# Tuning an antibody Fv against Lactococcus terminase

A helical glutamate, touched by an arginine from each antibody chain, marks this site on Lactococcus terminase. Around it lie more charged side chains and a hydrophobic patch.

Target sequence: MAKTKLELELSKLIDKNSASDVEIMRRYLSLVDTYKKLDKSIEKNGVMISVKNGKQNFLKSNPAVSEKVKVNAALIKLGEFFEKKRLEKSAEKGINLNELY

Starting Fv: VH: DVQLQESGPSLVKPSQTLSLTCSVTGDLGDLGRWSWIRKFPGNRLEYMGYVQLGFITLYNPSLKSRISITRDTSKNQYYLDLNSVTTEDTATYYCANPDIDYWGQGTLVTVSA VL: DIVLTQSPATLSVTPGNSVSLSCRASQSVKKFLHWYQQKSHESPRLLIKFAKYSESGIPSRFSGSGSGTDFTLSINSVETEDFGMYFCQQLETMPRTFGGGTKLEIK

Predicted structure:
């Protein structure tokens, strides 16, 4: 499959020779995919689901809604690694040109 | 250059939802954390939160579940919804790019009966 | 949240004199601190990024220094157009908090 724009952007920020960097990127991309699958589940089944308690139906929140919150938190945490790389790369571009002299 | 412009109502009644649009010229990028920031009377700035990839969101805890930031990449726009507003939400609202070096012009929103 | 404390709250200066504005962080923000200027009815303008690097188009009389928890914005030979509010912002952690600001006013 062709690499996504996101995967290409992330790959520019990591050291491809670092097993740790590659694993962080792999986990981040996996969580993005998990989020998309949770969205599809909610689209198919709705945000509220009917649950039988032997005697009658009642409504409760689709478990995928709460799982999206957890996945969002994990994406924020792993995303700080990439955000700091991005900020540092942006700053170093200006500094490195001036410092070459 | 990236340019940003806020749009939406200038007057909102208490208990309603404040809804603003940020229109962006240029490439939004996938990794960008697109922010909302507000300035209260008395010159206090508050970072409200961001949206990334259209779905990864982080919100200032002071706003809890009242805030929603969403993105529409087909229109180069992202949005702020702030529910259950009070007069204490009266502020000038700014959108800002991921590096927070470009800000919109700001839009004053007054919450008043 | 990281708290940024700016001092003084108000700084009165005669044009031509030099001033220093302080921003102190409740924990290390390393170099990830920006300085903004905001004049009445305008959007904030980025002056200094990453503690010490001037944004394009900023007059050379503005300079920044510091790292970790203690940061300074210096303005050599203040001009009349420099009066307004000055804010620091940290970008080390979310939320990207701002300082309370320093008002620079004519003496």
């Amino acid at each position: 499959m062709a690499k996504t724009k996101l995967e290409l952007e992330l790959s520019k920020l990591i050291d491809k020779n670092s097993a740790s960097d590659v694993e962080i990127m792999r986990r981040y991309l996996s969580l993005v995919d998990t989020y998309k699958k949770l969205d599809k589940s909610i689209e198919k089944n709705g945000v509220m689901i009917s649950v039988k308690n032997g005697k009658q139906n009642f409504l409760k929140s689709n478990p995928a809604v709460s799982e999206k919150v957890k996945v969002n938190a994990a994406l924020i945490k792993l995303g700080e690694f990439f955000e700091k790389k991005r900020l540092e790369k942006s700053a170093e571009k200006g500094i490195n040109l001036n410092e070459l002299y | 250059d990236v340019q940003l412009q806020e749009s939406g109502p200038s007057l909102v009644k208490p208990s309603q939802t404040l809804s603003l649009t940020c229109s962006v010229t240029g490439d939004l990028g996938d990794l960008g954390r697109w922010s909302w920031i507000r300035k209260f009377p008395g010159n206090r700035l508050e970072y409200m939160g961001y949206v990334q990839l259209g779905f990864i969101t982080l919100y200032n805890p002071s706003l809890k579940s009242r805030i929603s930031i969403t993105r529409d990449t087909s229109k180069n726009q992202y949005y702020l919804d702030l529910n259950s507003v009070t007069t204490e939400d009266t502020a000038t609202y700014y959108c800002a790019n991921p590096d927070i070096d470009y800000w919109g012009q700001g839009t004053l929103v007054t919450v008043s009966a | 949240d990281i708290v940024l404390t700016q001092s003084p709250a108000t700084l009165s200066v005669t044009p031509g004199n030099s001033v220093s504005l302080s921003c102190r962080a409740s924990q290390s923000v390393k170099k990830f601190l920006h300085w903004y200027q905001q004049k009445s009815h305008e959007s904030p303008r980025l002056l200094i990024k990453f503690a010490k690097y001037s944004e394009s188009g900023i007059p050379s009389r503005f300079s920044g220094s510091g790292s970790g928890t203690d940061f300074t914005l210096s303005i050599n030979s203040v001009e009349t157009e420099d009066f307004g509010m000055y804010f620091c912002q940290q970008l080390e952690t979310m939320p990207r908090t701002f300082g309370g600001g320093t008002k620079l006013e004519i003496k």

All structures and binding outcomes here are computed, with no experiment behind them. Numbering is sequential along each chain. Antibody residues carry VH or VL, and unprefixed residues are the target's. Each round modifies the template, meaning the best design so far.

## The VH loops and their VL neighbors

Round 1 puts VH D99Y into the template, and it seems unfavorable to predicted binding. The CDR-H3 aspartate forms a salt bridge with target R86. Tyrosine instead rests against E83 and L97, and the bridge from VL R96 to E83 also disappears. The new packing apparently cannot repay the lost charge pairing.

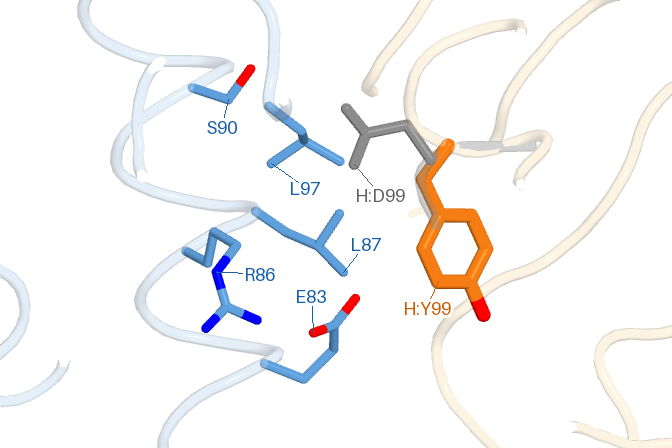
VH D99Y, with the old side chain gray, the new one orange, and target residues including E83, R86 and L97 blue. These views use one predicted model apiece and draw its polar contacts as dashes; the description keeps to bonds found in a majority of the models.

For round 2, consider VH F55W + VL R96I. Predicted affinity falls sharply. In the template, VH F55 lies against target Y35 and VL R96 pairs with E83, but the variant cannot be placed reliably. Extra ring bulk, lost charge or both could be responsible.

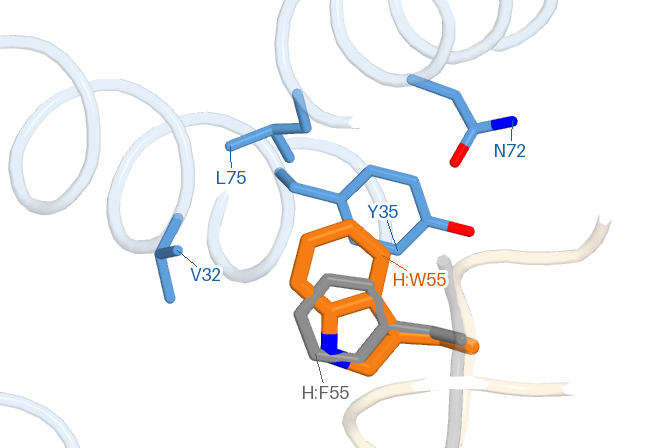
VH F55W beside target V32, Y35, N72 and L75.

In round 3, VH Q52I is predicted to bind far worse than the template. The glutamine only grazes target Y28, yet isoleucine leaves no trustworthy binding geometry. So faint a contact does not explain the loss.

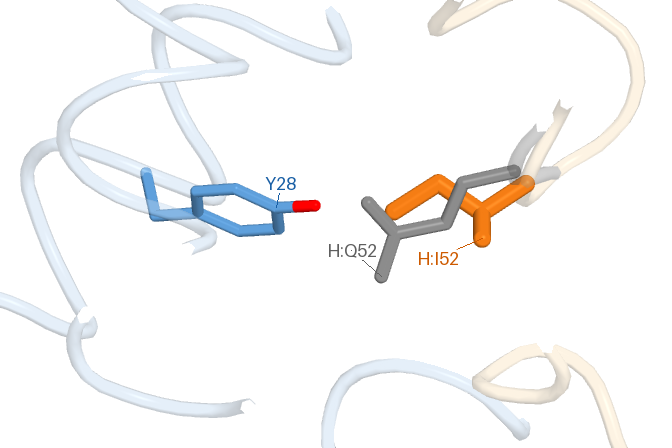
VH Q52I beside target Y28.

Round 4 tries VH R33E, which looks strongly unfavorable in the model. The CDR-H1 arginine bridges to target E80 and leans on E83. With glutamate, no convincing complex emerges, plausibly because an acid now faces two acids.

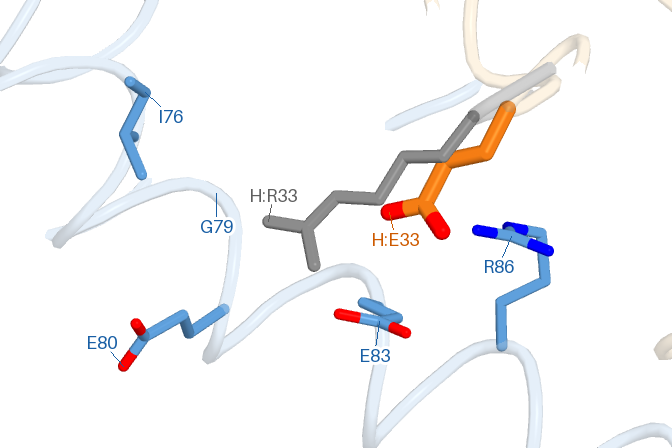
VH R33E near target E80, E83 and R86.

Take VH Y50R for round 5. Computed affinity is greatly lowered. The tyrosine just brushes target I76, and with arginine the docking becomes uncertain. A charge may be unwelcome beside that hydrophobic residue, though the contacts offer little evidence.

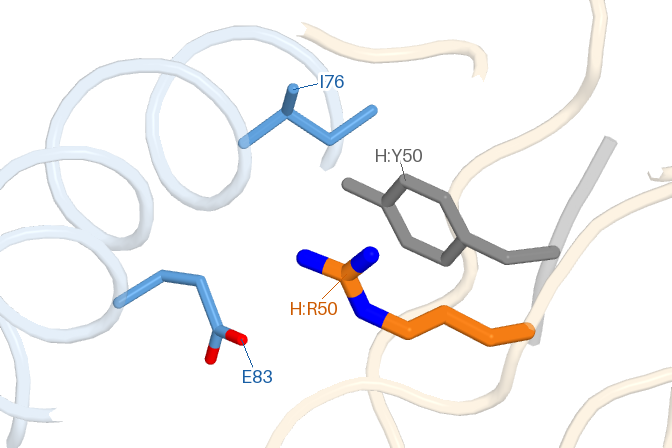
VH Y50R near target I76 and E83.

VH R33Y, in round 6, is expected to bind worse than the template. The ring still meets target E83 but cannot form the salt bridge to E80. Added contacts elsewhere, including VH L53 with Y28 and VH F55 with L75, apparently do not compensate.

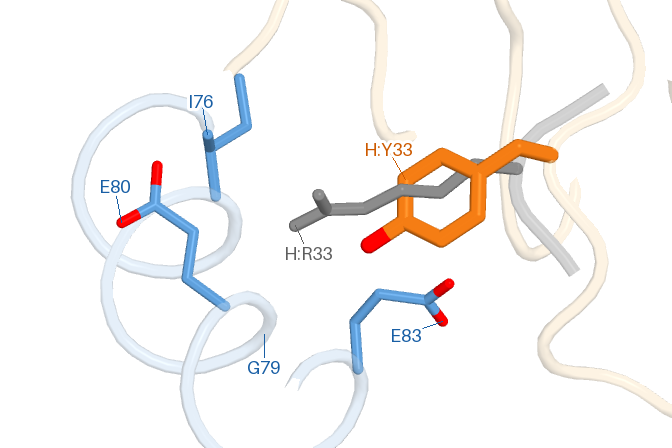
VH R33Y among target I76, G79, E80 and E83.

## CDR-L3 and CDR-H1

Round 7 introduces VL E92T, which appears unfavorable to modelled binding. The glutamate pairs with target K84, while the shorter, neutral threonine finds no lasting partner. The Fv shifts: VH R33 bridges to E83 instead of E80, and VH D99 loses its bridge to R86. The K84 pair may therefore help position the whole antibody.

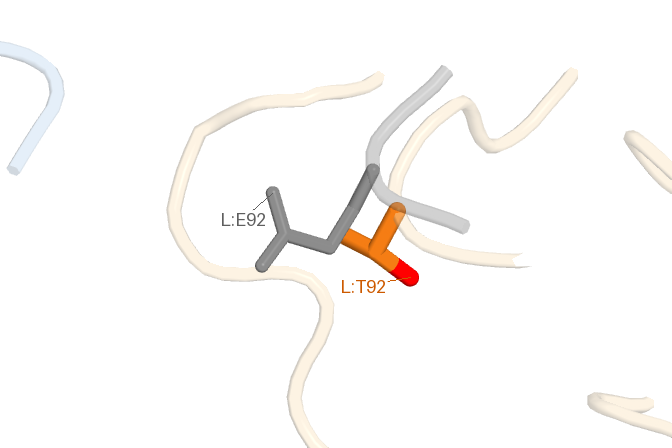
VL E92T, with the old binder overlaid on the new pose.

For round 8, consider VH G29N + VH R33L. Predicted affinity drops. Asparagine skims target E9, where glycine made no stable contact, and VH L31 loses its backbone hydrogen bond and packing there. Leucine gives up the E80 bridge and hardly reaches E83. That fits the other VH R33 replacements, but the two effects cannot be separated.

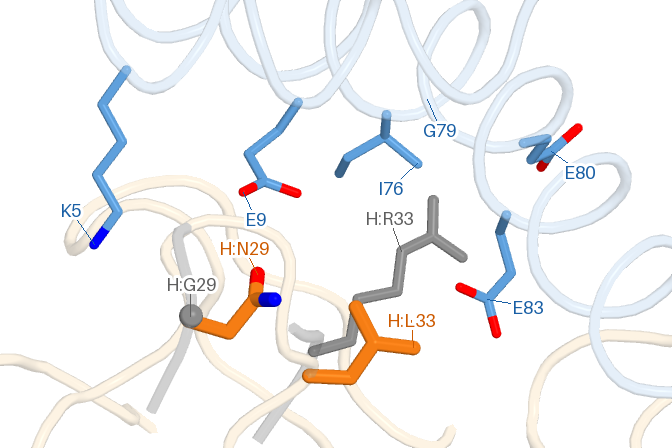
VH G29N + VH R33L near target K5, E9, E80 and E83.

In round 9, VH D30E + VH D101E is predicted to bind better and becomes the template. VH D30 touched target K5 and sat near the like-charged E9. Glutamate, one methylene longer, lies along K5, L6 and E9, with a backbone hydrogen bond to E9. Its reach may allow packing while the carboxylates stay apart.

VH E101 meets target N96, where the aspartate had no regular partner. Elsewhere, VH L53 gains Y28 and VH F55 gains L75, although VH D99 approaches the acidic E83. This round alone cannot apportion the credit.

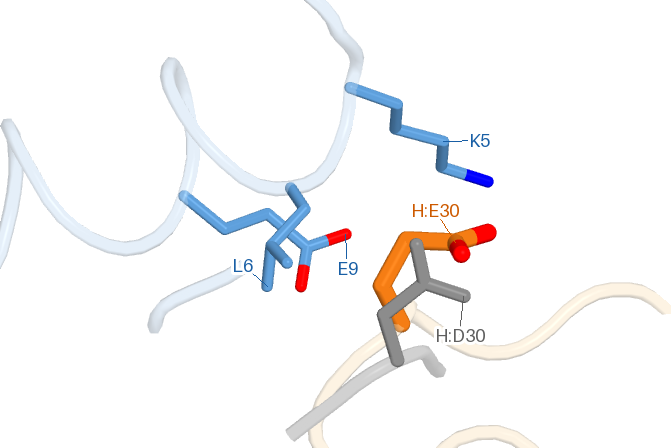
VH D30E beside target K5, L6 and E9.

## CDR-L2, CDR-H1 and CDR-H3

Round 10 tests VL F50W + VL Y53V, which seems inconsequential for predicted binding and is not kept. VL F50 covers target L87, S90 and A91, while tryptophan covers E88 and A91. VL Y53 hydrogen-bonds to the A91 backbone and touches G94, while valine simply rests on A91. This edge appears to accept different ways of packing.

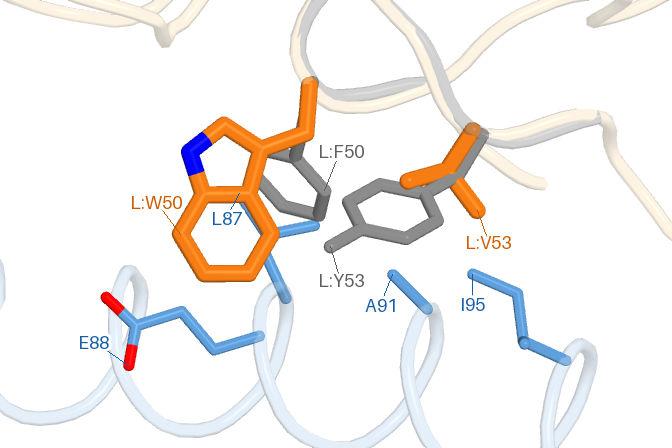
VL F50W + VL Y53V near target L87, E88, A91 and I95, with the old binder overlaid on the new pose.

Take VH R33P for round 11. Computed affinity falls steeply. Proline keeps contact with target E83 but loses the E80 bridge, and neighboring contacts rearrange, with VH L31 leaving L6 for Y28. Its constrained backbone may add loop distortion to the cost of losing the charge.

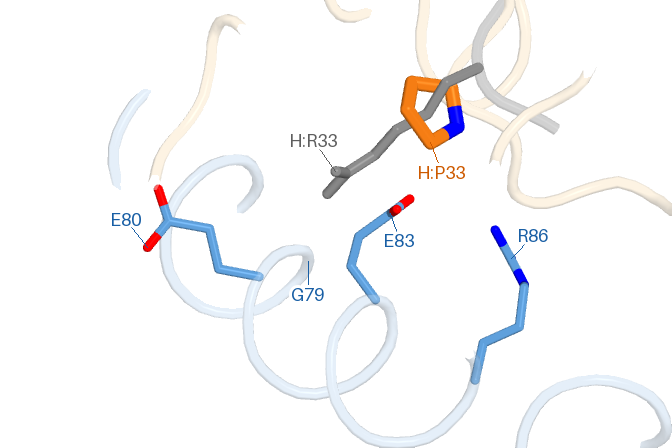
VH R33P near target G79, E80, E83 and R86.

VH Y102F, in round 12, is expected to bind about as well as the template, which stays. Removing the hydroxyl turns a glancing touch on target N98 into packing, but that contact seems to matter little.

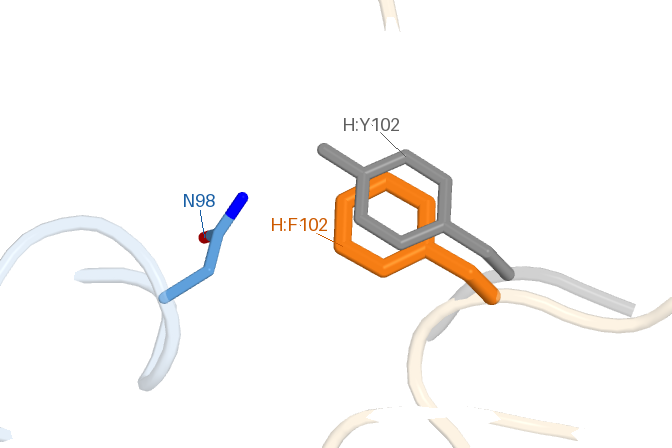
VH Y102F beside target N98.

Round 13 brings VL K52D, which looks favorable to predicted binding and is carried forward. Neither side chain contacts the target consistently, so direct contacts do not explain the gain. Elsewhere, VL K49 picks up target S90, VH L31 regains packing on E9, and VH D99 moves from L97 to E83, while VH F55 loses L75 and VH E101 loses N96. Reversing a charge in this lysine-rich part of VL may subtly reseat the Fv.

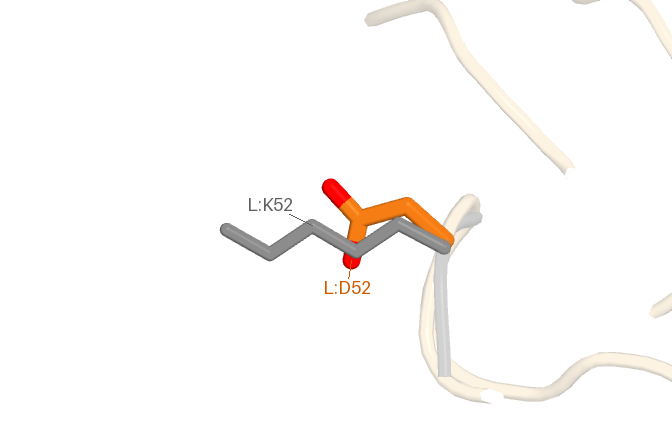
VL K52D, with the old binder overlaid on the new pose.

## Along the target helix from I76 to R86

For round 14, consider VH R33Q. Modelled affinity is lowered. In this template, arginine hydrogen-bonds to the target G79 backbone, bridges to E80 and lies against E83. Glutamine merely grazes E83, and VL R96 loses its own bridge, now also to E80. Polarity without arginine's charge and reach appears insufficient.

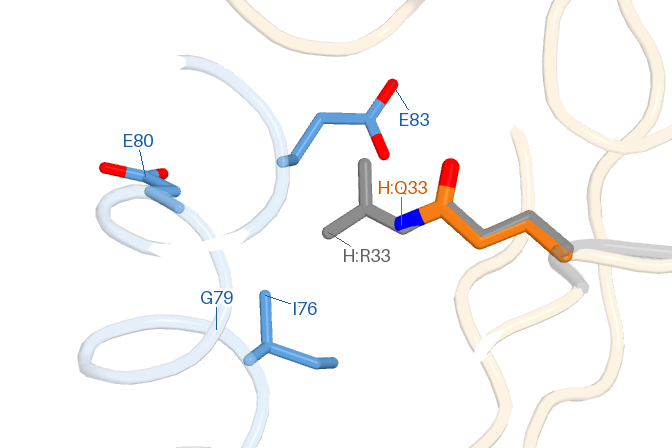
VH R33Q among target I76, G79, E80 and E83.

In round 15, VL E92R is predicted to bind far worse than the template. The salt bridge and backbone hydrogen bond to target K84 vanish, and arginine finds no stable substitute. As with threonine, VH R33 also loses its E80 bridge. Repulsion from K84 could explain why charge reversal seems costlier than neutralization.

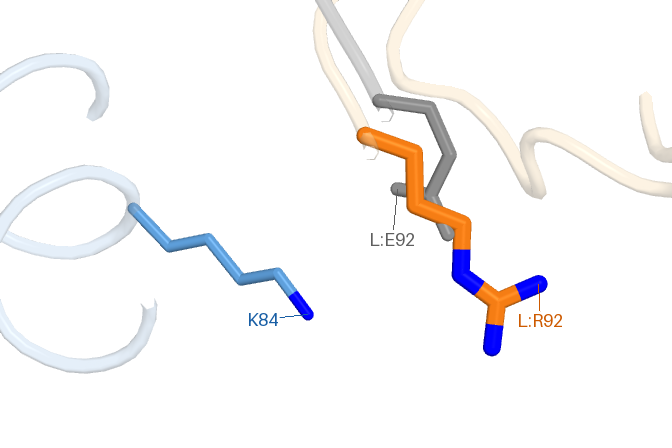
VL E92R beside target K84.

Round 16 places VH L58Y in the template, where it appears favorable to computed binding and is kept. Both side chains sit against target I76, so no new partner accounts for the gain. The broader aromatic ring may simply cover the isoleucine better.

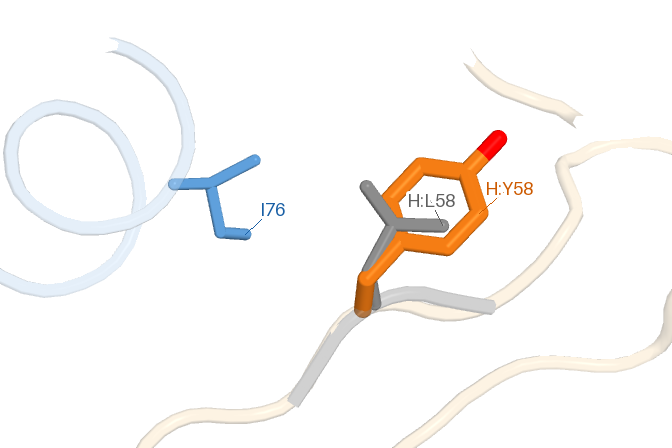
VH L58Y beside target I76.

Take VH E101D, a reversion, for round 17. Predicted affinity is essentially unchanged, and the template keeps glutamate. VH E101 by now bridges to target R86, whereas the shorter aspartate holds no contact. That bridge looks dispensable, which suggests that VH D30E supplied the gain in round 9, although the background has since changed.

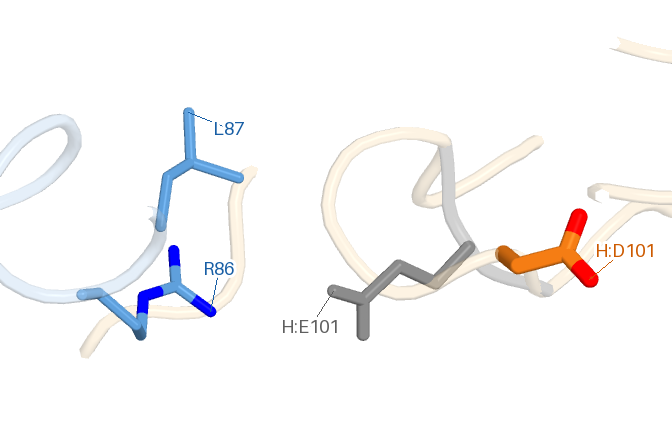
VH E101D near target R86 and L87.

## The whole interface

The best design comes from round 16 and carries VH D30E + VH L58Y + VH D101E + VL K52D. It is predicted to bind far better than the start, with a confidently modelled interface.

Final Fv: VH: DVQLQESGPSLVKPSQTLSLTCSVTGDLGELGRWSWIRKFPGNRLEYMGYVQLGFITYYNPSLKSRISITRDTSKNQYYLDLNSVTTEDTATYYCANPDIEYWGQGTLVTVSA VL: DIVLTQSPATLSVTPGNSVSLSCRASQSVKKFLHWYQQKSHESPRLLIKFADYSESGIPSRFSGSGSGTDFTLSINSVETEDFGMYFCQQLETMPRTFGGGTKLEIK

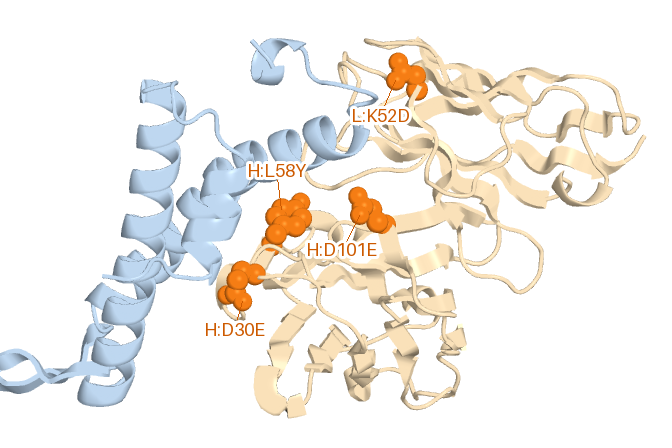
The final complex, with the target pale blue, the binder pale orange and side chains that differ from the start as orange spheres.

The predictions favor matched charges at the center: arginine at VH 33 for target E80 and E83, and glutamate at VL 92 for K84. Beside them, they favor hydrophobic CDR-H2 side chains over V32, Y35, L75 and I76, with tyrosine preferred to leucine at VH 58. Against the target's first helix, glutamate at VH 30 appears to suit K5, L6 and E9, alongside VH D27 and VH L31. Aspartate is preferred to lysine at VL 52, probably indirectly.

VL 50, VL 53, VH 101 and VH 102 tolerate the replacements tried. The predictions argue against neutralizing or reversing VH R33 or VL E92, and against proline at VH 33, tyrosine at VH 99 or the combination VH F55W + VL R96I. They also favor keeping VH Y50 and VH Q52, where light contact with the target does not mean freedom to change.